Designing a nanobody against a helix and strand of KhpA

A glycine sits in the middle of an exposed strand of KhpA, a bacterial RNA-binding protein. With no side chain, it offers a binder little but backbone, while the strand around it and the neighbouring helix carry a mix of glutamates and small hydrophobic residues. Every structure and binding effect described here is computed rather than measured.

The target sequence, which may be one domain of the protein, is: MADQVEDIVSLVESVVVPLIDYPDEFEIVGNETDGTLLVEMRVNPEDAGKVIGRQGRVIKAIRTLARAAASRANMHVEVELLD

The starting nanobody is: QVQLVESGGGLVQPGGSLRLSCAASGSTSSDSLMGWYRQAPGKQRELVAHITIDGITKYADSVKGRFTISRDNAKNTVYLQMNSLKPEDTAVYYCNEGKALVREGRIIVIIRGGSWGQGTQVTVSS

Structure prediction before any mutation:
């Protein structure tokens, strides 16, 4: 259980970091409560568009991967990019 | 499971100072990350500062140079010294204890349920 939360948050981090120009400004927090995991990220404002992608395609793909991993762990996950 | 008690909030004038403290029950682990977050009405909760067991700190840009986070590992207590307070600092301040996973110099923060305190109100107003 504890390792699965860390694995999901680490997965999101591993996908996002290669997409951005300022990885030292990247922040990610996983907050787990009763089988629901909220993953919140912040990036340099110049990188926000890279994480969102056209029509939200990139962030939607990130959410899809996170949900697949969470489903394996019987967890619900939400991934948000904070402003 | 960790119980957290925040204290030190209050009403101050702009330019004033407050010192928040947060005592956590339970033992301290080597990957312990204690932090202060704040939430103003109608806004998202945001990181103010966090500190690892080894004393490595991070601050939000909006508070750098004005706020100082510190911890006393023997007491499992984290402090936030807030100087040069501005009306924009008005919020409920929350303490938490989570885990820091370090990857290539970046910190991944993991928080489990029950690791948040109840909050202490800070109001900066003339």
């Amino acid at each position: 259980m504890a390792d699965q939360v860390e694995d999901i948050v680490s997965l999101v981090e591993s996908v996002v970091v290669p997409l951005i120009d300022y990885p030292d400004e990247f922040e990610i927090v996983g907050n787990e409560t009763d089988g629901t995991l909220l993953v919140e990220m912040r990036v340099n404002p110049e990188d926000a568009g890279k994480v969102i992608g056209r029509q939200g395609r990139v962030i939607k793909a990130i959410r899809t991967l996170a949900r697949a991993a969470a489903s394996r762990a019987n967890m619900h996950v939400e991934v948000e990019l904070l402003d | 499971q960790v119980q957290l008690v925040e204290s030190g909030g209050g009403l101050v004038q702009p330019g004033g100072s407050l010192r928040l403290s947060c005592a956590a029950s339970g033992s301290t682990s080597s990957d312990s990350l204690m932090g202060w977050y704040r939430q103003a009405p109608g806004k998202q909760r945001e990181l103010v500062a966090h500190i690892t067991i080894d004393g490595i700190t991070k601050y939000a840009d909006s508070v750098k140079g004005r706020f100082t986070i510190s911890r006393d590992n023997a007491k499992n207590t984290v402090y936030l010294q807030m100087n040069s307070l501005k009306p924009e600092d008005t919020a409920v301040y929350y303490c938490n204890e989570g885990k820091a996973l370090v990857r290539e110099g970046r910190i991944i923060v993991i928080i489990r349920g029950g690791s948040w305190g109840q909050g202490t109100q800070v109001t900066v107003s003339s």

Numbering is sequential along each chain, not an antibody scheme. The glycine is the target's Gly30. The binder's CDR3 pairs with that strand through residues 109, 111 and 113 and reaches across to the helix, while Lys58 in CDR2 meets the target's Glu27. Position 58 and all positions from 99 upward belong to the binder. A script picks the substitutions, and each variant is built on and compared with the best design so far, the incumbent.

The first variant has threonine in place of Val109, valine in place of Ile111 and lysine in place of Arg112. Val109 and Ile111 pair with the target strand, resting on Val29 and Asn31 respectively, and Arg112 lies against Val5. The variant is predicted to bind worse. The strand contacts survive, but Lys112 only grazes Glu32, and Ile110 now touches Val5. Reduced hydrophobic surface may be the cost, though no single substitution can be blamed.

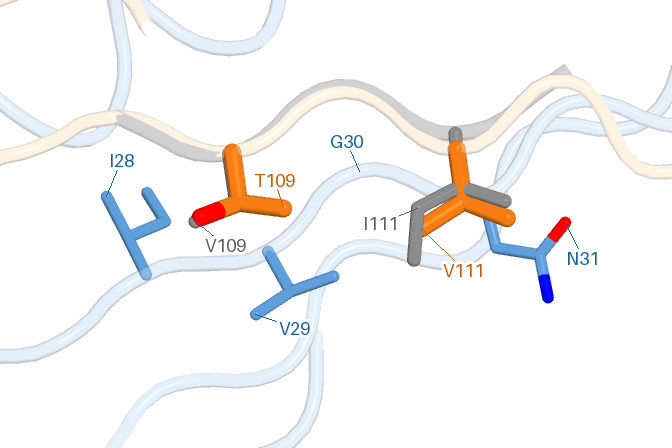
Valine in place of Ile111 and threonine in place of Val109 beside target residues Ile28 to Asn31, with old side chains gray, new ones orange and the target blue. Here and below, any dashes link polar atoms that lie close in one sampled model; some don't hold up in repeat predictions, and the text doesn't count them.

Next come leucine in place of Ile111, which rests on the target's Asn31, and histidine in place of Arg112, which touches Val5. Predicted affinity is higher, and this becomes the incumbent. Leu111 keeps the backbone bonds and reaches Val29 as well as Asn31, while His112 just brushes Asn31 and Glu32. Arg106 gains contact with Phe26, and Ile110 with Val5. Leucine may cover the strand better, but the pair shares the credit.

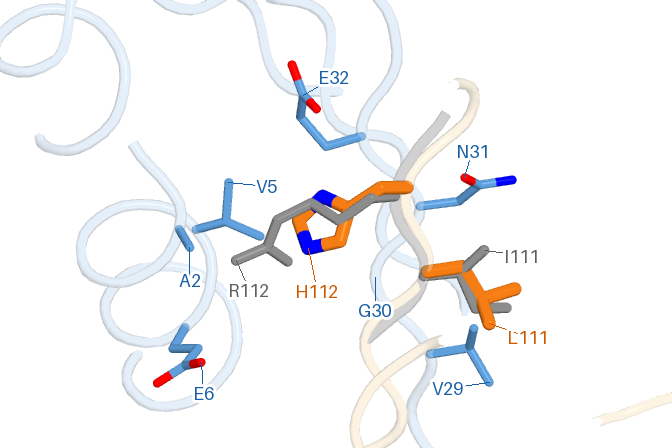
Leucine in place of Ile111 and histidine in place of Arg112, with target residues including Val5, Val29, Asn31 and Glu32.

Proline in place of Val109 alters a residue that bonds to the backbone of the target's Ile28 and Gly30 and leans on Val29. The modelled interaction gets much weaker. Proline keeps Val29 and Gly30, but has no amide hydrogen to give Ile28. Arg106 also leaves Phe26 and Ile108 leaves Val9, so the cost may lie in how the surrounding loop settles as much as in the missing bond.

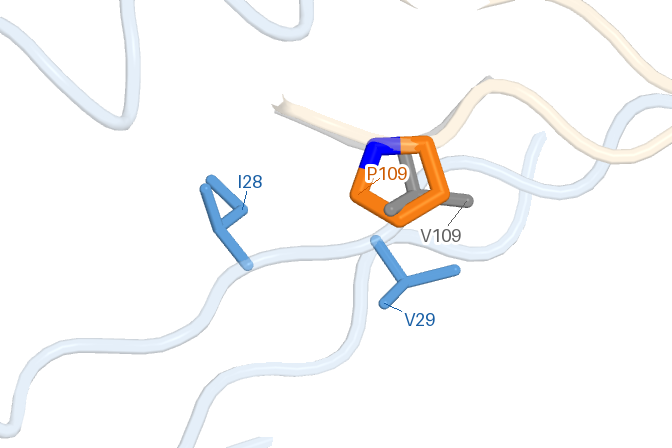
Proline in place of Val109, beside the target's Ile28 and Val29.

Another variant puts leucine in place of His112, which has only glancing contact with the target's Asn31 and Glu32. It is predicted to bind far worse. The pose shifts, with Leu112 now on Val29 and Asn31 and bonded to the Gly30 backbone. Ile108 gains a backbone bond to Ile28 but loses its packing on Val9 and Ile28, and Arg106 trades Phe26 for Asp24. The leucine seems to favor a different strand alignment that fits less well.

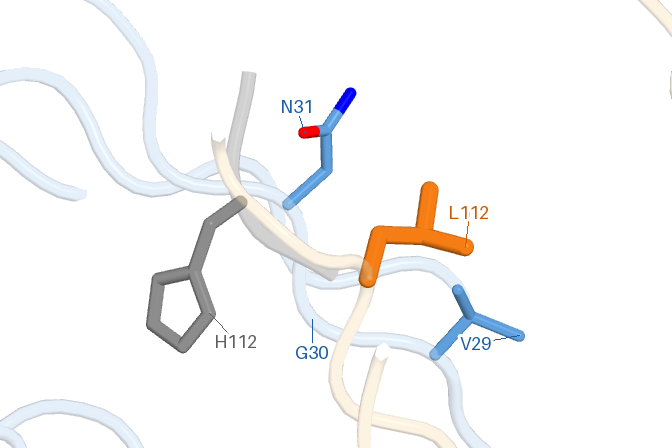
Leucine in place of His112 near the target's Val29, Gly30 and Asn31, with the old binder laid onto the new pose.

Threonine in place of Val109, the residue lying on the target's Val29, is now tried alone. This is predicted to diminish binding. The backbone bonds and Val29 contact remain, although Arg106 loses Phe26. Threonine has nearly the shape of valine, so the likely drawback is a hydroxyl where a methyl met a hydrophobic neighbour.

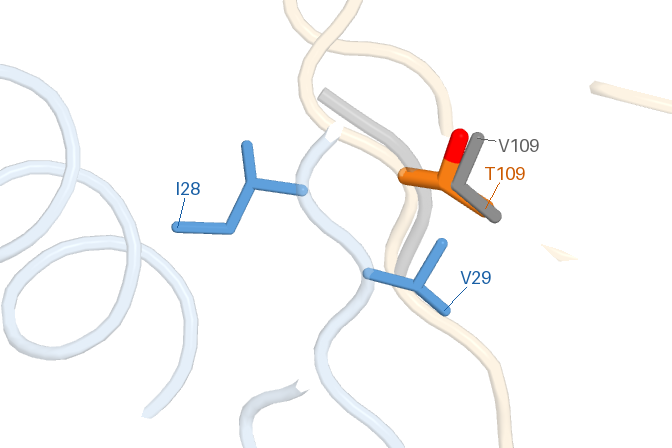
Threonine in place of Val109, next to the target's Ile28 and Val29.

On the helix side, a variant combines alanine in place of Lys99, isoleucine in place of Leu101 and proline in place of Arg106. Lys99 forms a salt bridge with the target's Glu6, Leu101 rests on that glutamate, and Arg106 pairs with Glu13 while touching Val17 and Phe26. Predicted affinity is far lower. No reliable pose emerges, so new contacts cannot be read. Removing two positive charges from an acidic site is a plausible cause.

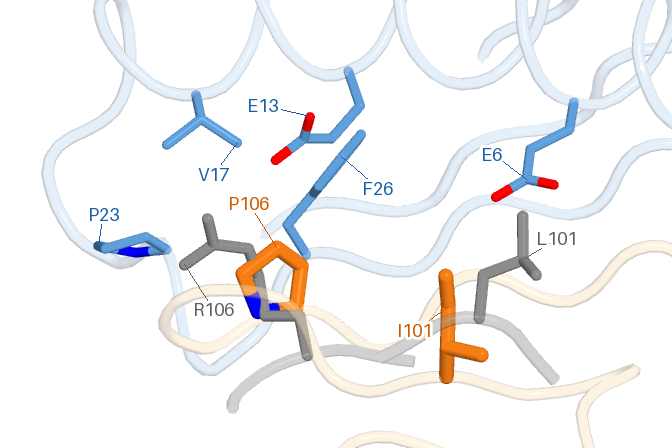
Proline in place of Arg106 and isoleucine in place of Leu101, with the target's Glu6, Glu13, Val17, Pro23 and Phe26.

The next set is histidine in place of Lys99, asparagine in place of Arg103 and histidine in place of Ile110. Besides the Lys99 bridge to the target's Glu6, this involves Arg103's bonds to Ser10, Glu13 and Ser14, and Ile110's seat on Val5, Glu6 and Val9. The modelled interaction weakens sharply, and the binder cannot be placed with confidence. Lost charge, a polar ring on a hydrophobic patch, or both could be responsible.

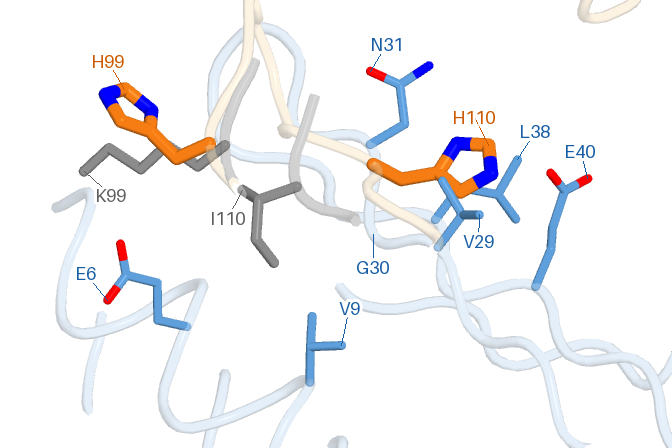
Histidines in place of Ile110 and Lys99, laid onto the earlier design's pose, with target residues including Glu6 and Val9.

In CDR2, glutamate in place of Lys58 reverses the charge of the residue paired with the target's Glu27. The variant is predicted to bind much worse, and its pose is uncertain. An attraction has probably become a repulsion.

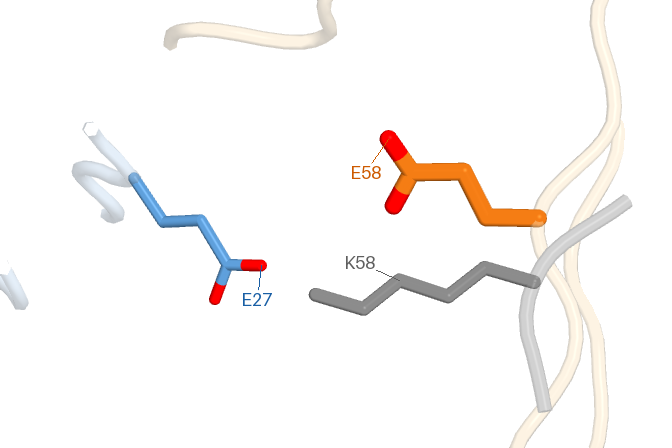
Glutamate in place of Lys58, with the target's Glu27.

Leucine in place of Lys99, threonine in place of Val109 and lysine in place of Ile110 arrive together. The old residues meet the target at Glu6, at the strand around Val29, and at Val5, Glu6 and Val9 respectively. Predicted affinity drops a long way, with no dependable pose. Threonine was already unfavorable alone, and a charge against the helix valines may add to the loss.

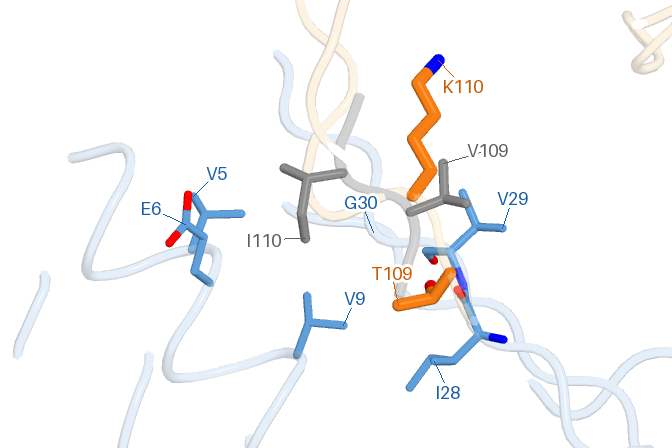
Threonine in place of Val109 and lysine in place of Ile110, laid onto the earlier design's pose, with target residues including Val5, Val9 and Val29.

Glycine in place of Lys58 removes the side chain that reaches the target's Glu27. The modelled interaction gets weaker, and Gly58 makes no lasting contact. The loss is milder than with glutamate, consistent with giving up a salt bridge without adding repulsion.

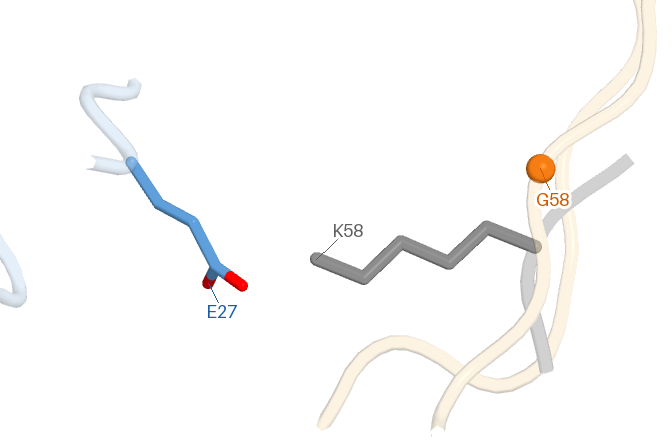
Glycine in place of Lys58, with the target's Glu27.

The following variant has arginine in place of Val102, histidine in place of Arg103 and glutamate in place of Gly113. Val102 has no steady contact, Arg103 engages the target's Ser10, Glu13 and Ser14, and Gly113 bonds to the Glu32 backbone. Together they are predicted to boost binding, and all are carried forward. Arg102 stays off the target, His103 hydrogen-bonds to Glu13, and His112 touches Val5. Glu113 keeps its backbone bond, lies on Thr33 and bonds to the Asp34 backbone. That longer grip may outweigh its nearness to the like charges of Glu32 and Asp34, but no substitution is isolated.

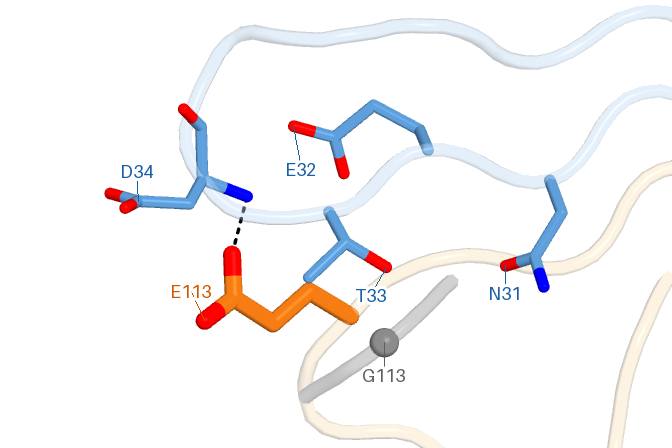
Glutamate in place of Gly113, with target residues Asn31 to Asp34.

Proline in place of Val109 is tried on this new incumbent, where the valine still bonds to the target's Ile28 and Gly30 and touches Val29. This time predicted affinity is higher, and the proline is kept. The Ile28 bond again disappears. Leu101 gains Val9 and His103 gains Ser10, while Lys99 and Ile110 leave Glu6, Arg106 leaves Val17, and Glu104 approaches the like-charged Glu13. These contacts do not clearly explain the reversal. Perhaps the rigid ring suits the loop as the preceding substitutions shaped it.

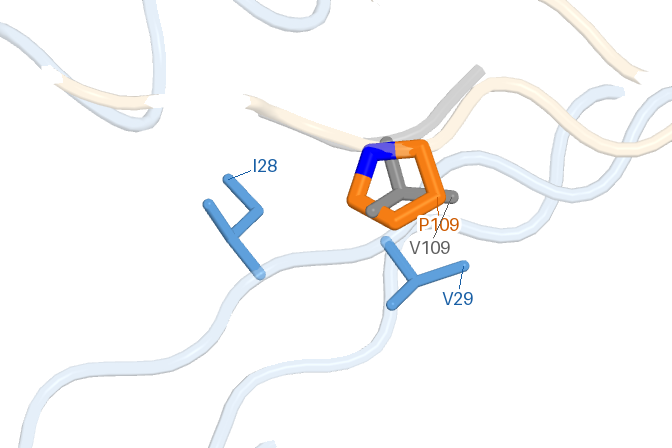
Proline in place of Val109, with the target's Ile28 and Val29.

Tyrosine in place of Leu101 is then paired with glutamate in place of Pro109. The leucine covers the target's Glu6 and Val9, and the proline sits on Val29 and bonds to Gly30. The pair is predicted to diminish binding greatly, leaving no trustworthy pose. Tyrosine may crowd the helix, and glutamate brings negative charge to a hydrophobic contact on an acidic target.

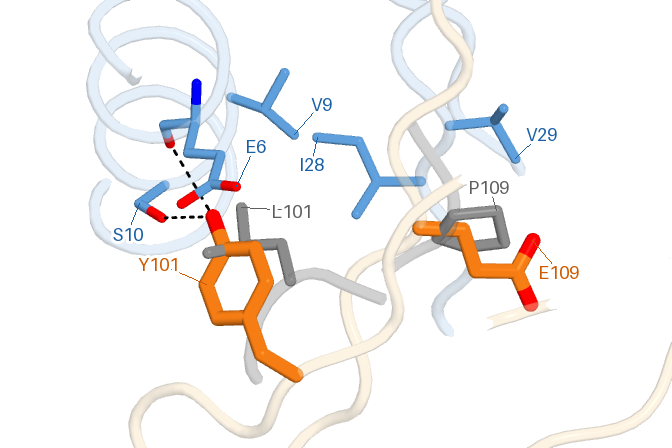
Tyrosine in place of Leu101 and glutamate in place of Pro109, with the target's Glu6, Val9, Ser10, Ile28 and Val29.

Next are methionine in place of Leu101, lysine in place of Arg106 and valine in place of Ile110. Leu101 and Ile110 both touch the target's Val9. Arg106 bridges to Glu13, rests on Phe26 and bonds to the backbone of Pro23 and Phe26. Predicted affinity is much lower, and the pose is unresolved. Although each change is conservative, lysine cannot match arginine's spread of hydrogen bonds and valine has less reach, so small losses may add up.

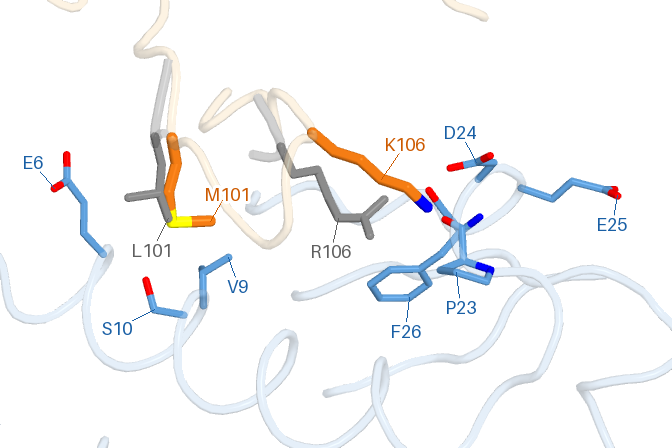
Methionine in place of Leu101 and lysine in place of Arg106, laid onto the earlier design's pose, with target residues including Val9, Pro23 and Phe26.

Serine in place of His103 comes with histidine in place of Ile110. His103 touches the target's Ser10 and bonds to Glu13, and Ile110 lies on Val9. The variant is predicted to bind far worse and has no convincing pose. Every variant that replaces Ile110 fares badly, which suggests that isoleucine fits here, though it is never changed alone.

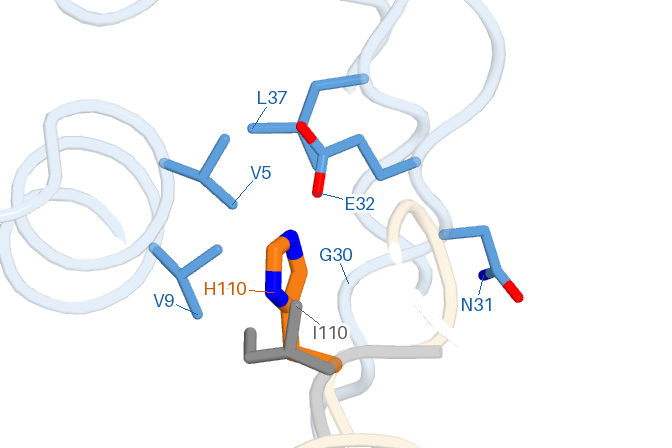
Histidine in place of Ile110, laid onto the earlier design's pose, with target residues including Val5, Val9 and Gly30.

Proline in place of Leu111 changes the residue that covers the target's Val29 and bonds to the backbone of Gly30 and Glu32. The modelled interaction gets far weaker, and no pose is well supported. Losing an amide hydrogen in the middle of the paired strand is probably harder to absorb than at its end.

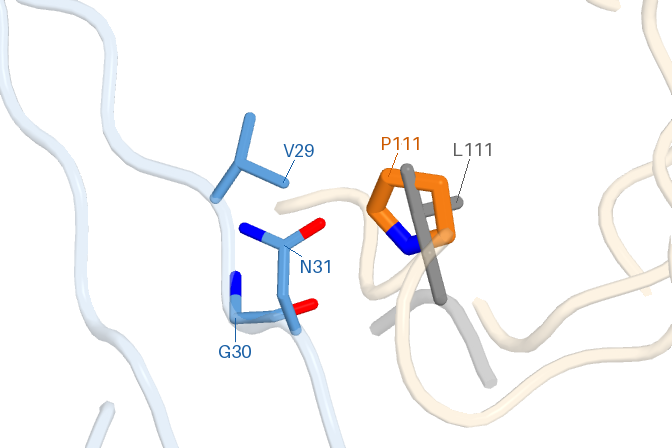
Proline in place of Leu111, laid onto the earlier design's pose, with the target's Val29, Gly30 and Asn31.

Tryptophan in place of Ile108 enlarges a side chain lodged among the target's Val9, Glu13 and Ile28. This is predicted to reduce binding severely, and the binder's placement is in doubt. The groove between helix and strand is probably too tight for an indole ring.

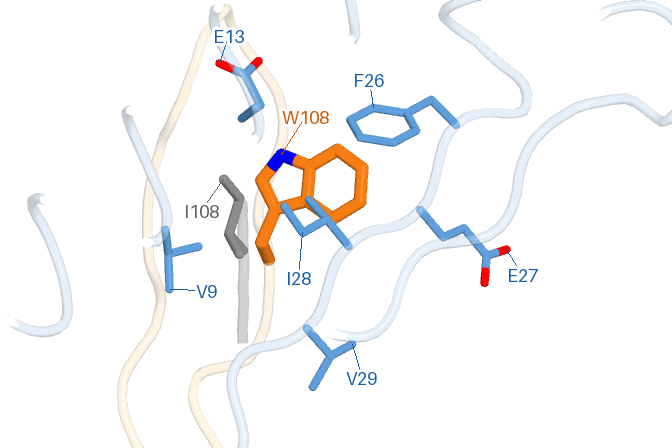
Tryptophan in place of Ile108, laid onto the earlier design's pose, with target residues including Val9, Glu13 and Ile28.

Another combination is methionine in place of Ile108, glycine in place of Pro109 and tyrosine in place of Leu111. Ile108 fills that groove, while the other two flank the target's Val29. Predicted affinity is far lower, and the pose shifts. Met108 keeps the groove contacts, Gly109 regains the Ile28 bond but loses Val29, and Tyr111 covers Val29 and Asn31. Lys99 returns to Glu6 and Arg106 to Val17, whereas Leu101 leaves Val9 and His103 leaves Ser10. The contacts hardly explain so large a loss, though a floppier loop might.

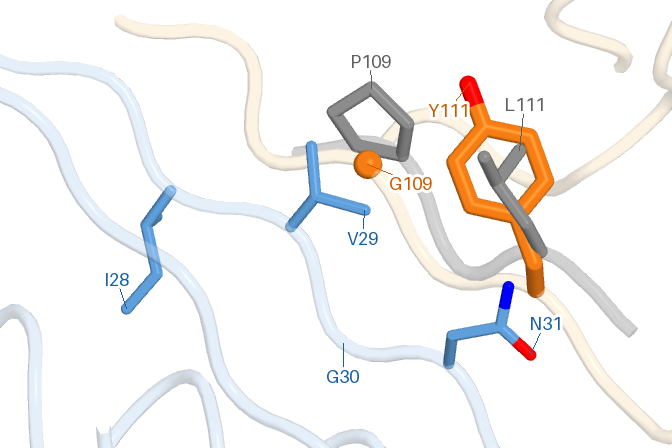
Tyrosine in place of Leu111 and glycine in place of Pro109, with target residues Ile28 to Asn31.

Lysine in place of Pro109 puts a long, charged side chain where the ring meets the target's Val29. The variant is predicted to bind much worse, without a credible pose. Even on an acidic target, this spot seems to prefer something compact and nonpolar.

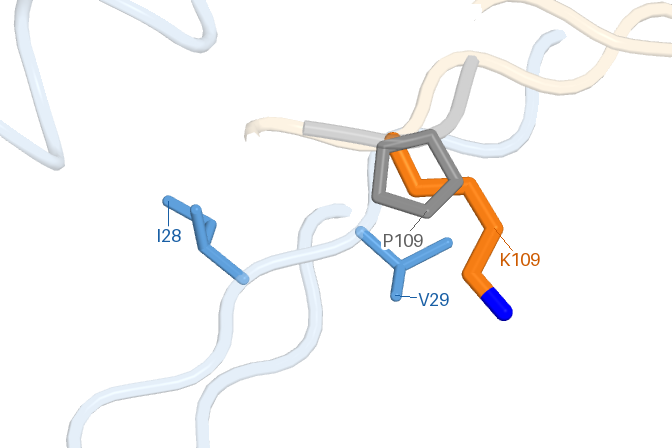
Lysine in place of Pro109, beside the target's Ile28 and Val29.

The best design overall is therefore the incumbent with Arg102, His103, Pro109, Leu111, His112 and Glu113. It is predicted to bind far better than the starting nanobody, with a confidently modelled interface.

Its sequence is: QVQLVESGGGLVQPGGSLRLSCAASGSTSSDSLMGWYRQAPGKQRELVAHITIDGITKYADSVKGRFTISRDNAKNTVYLQMNSLKPEDTAVYYCNEGKALRHEGRIIPILHEGSWGQGTQVTVSS

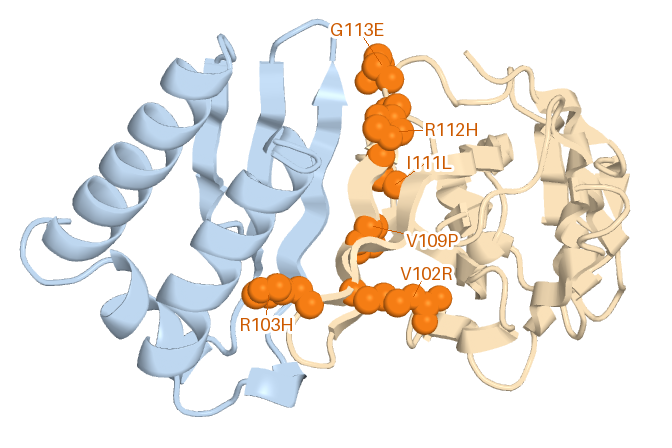
The whole final complex, with the target pale blue, the binder pale orange and side chains that differ from the start as orange spheres.

The predictions favor a CDR3 that pairs with the target's strand at Gly30 and Glu32 through binder positions 109, 111 and 113, with moderate-sized aliphatic side chains around it. Ile108 fills the groove by the target's Val9 and Ile28, Leu101 and Ile110 cover Val9, and Leu111 lies on Val29. Position 109 does best with a compact nonpolar residue, either valine or proline depending on the rest of the loop.

Around that core, the predictions favor Lys58 opposite the target's Glu27, and Arg106 and His103 at Glu13. His112, which ends up bonded to Glu32, and Glu113 on Thr33 also belong to the best design. The evidence for positions 101, 103, 106, 110 and 113 comes only from combined substitutions, so it is less firm. The things to avoid are an acid at 58, a large aromatic at 108, polar or charged side chains at 109 and probably 110, proline at 111 and leucine at 112.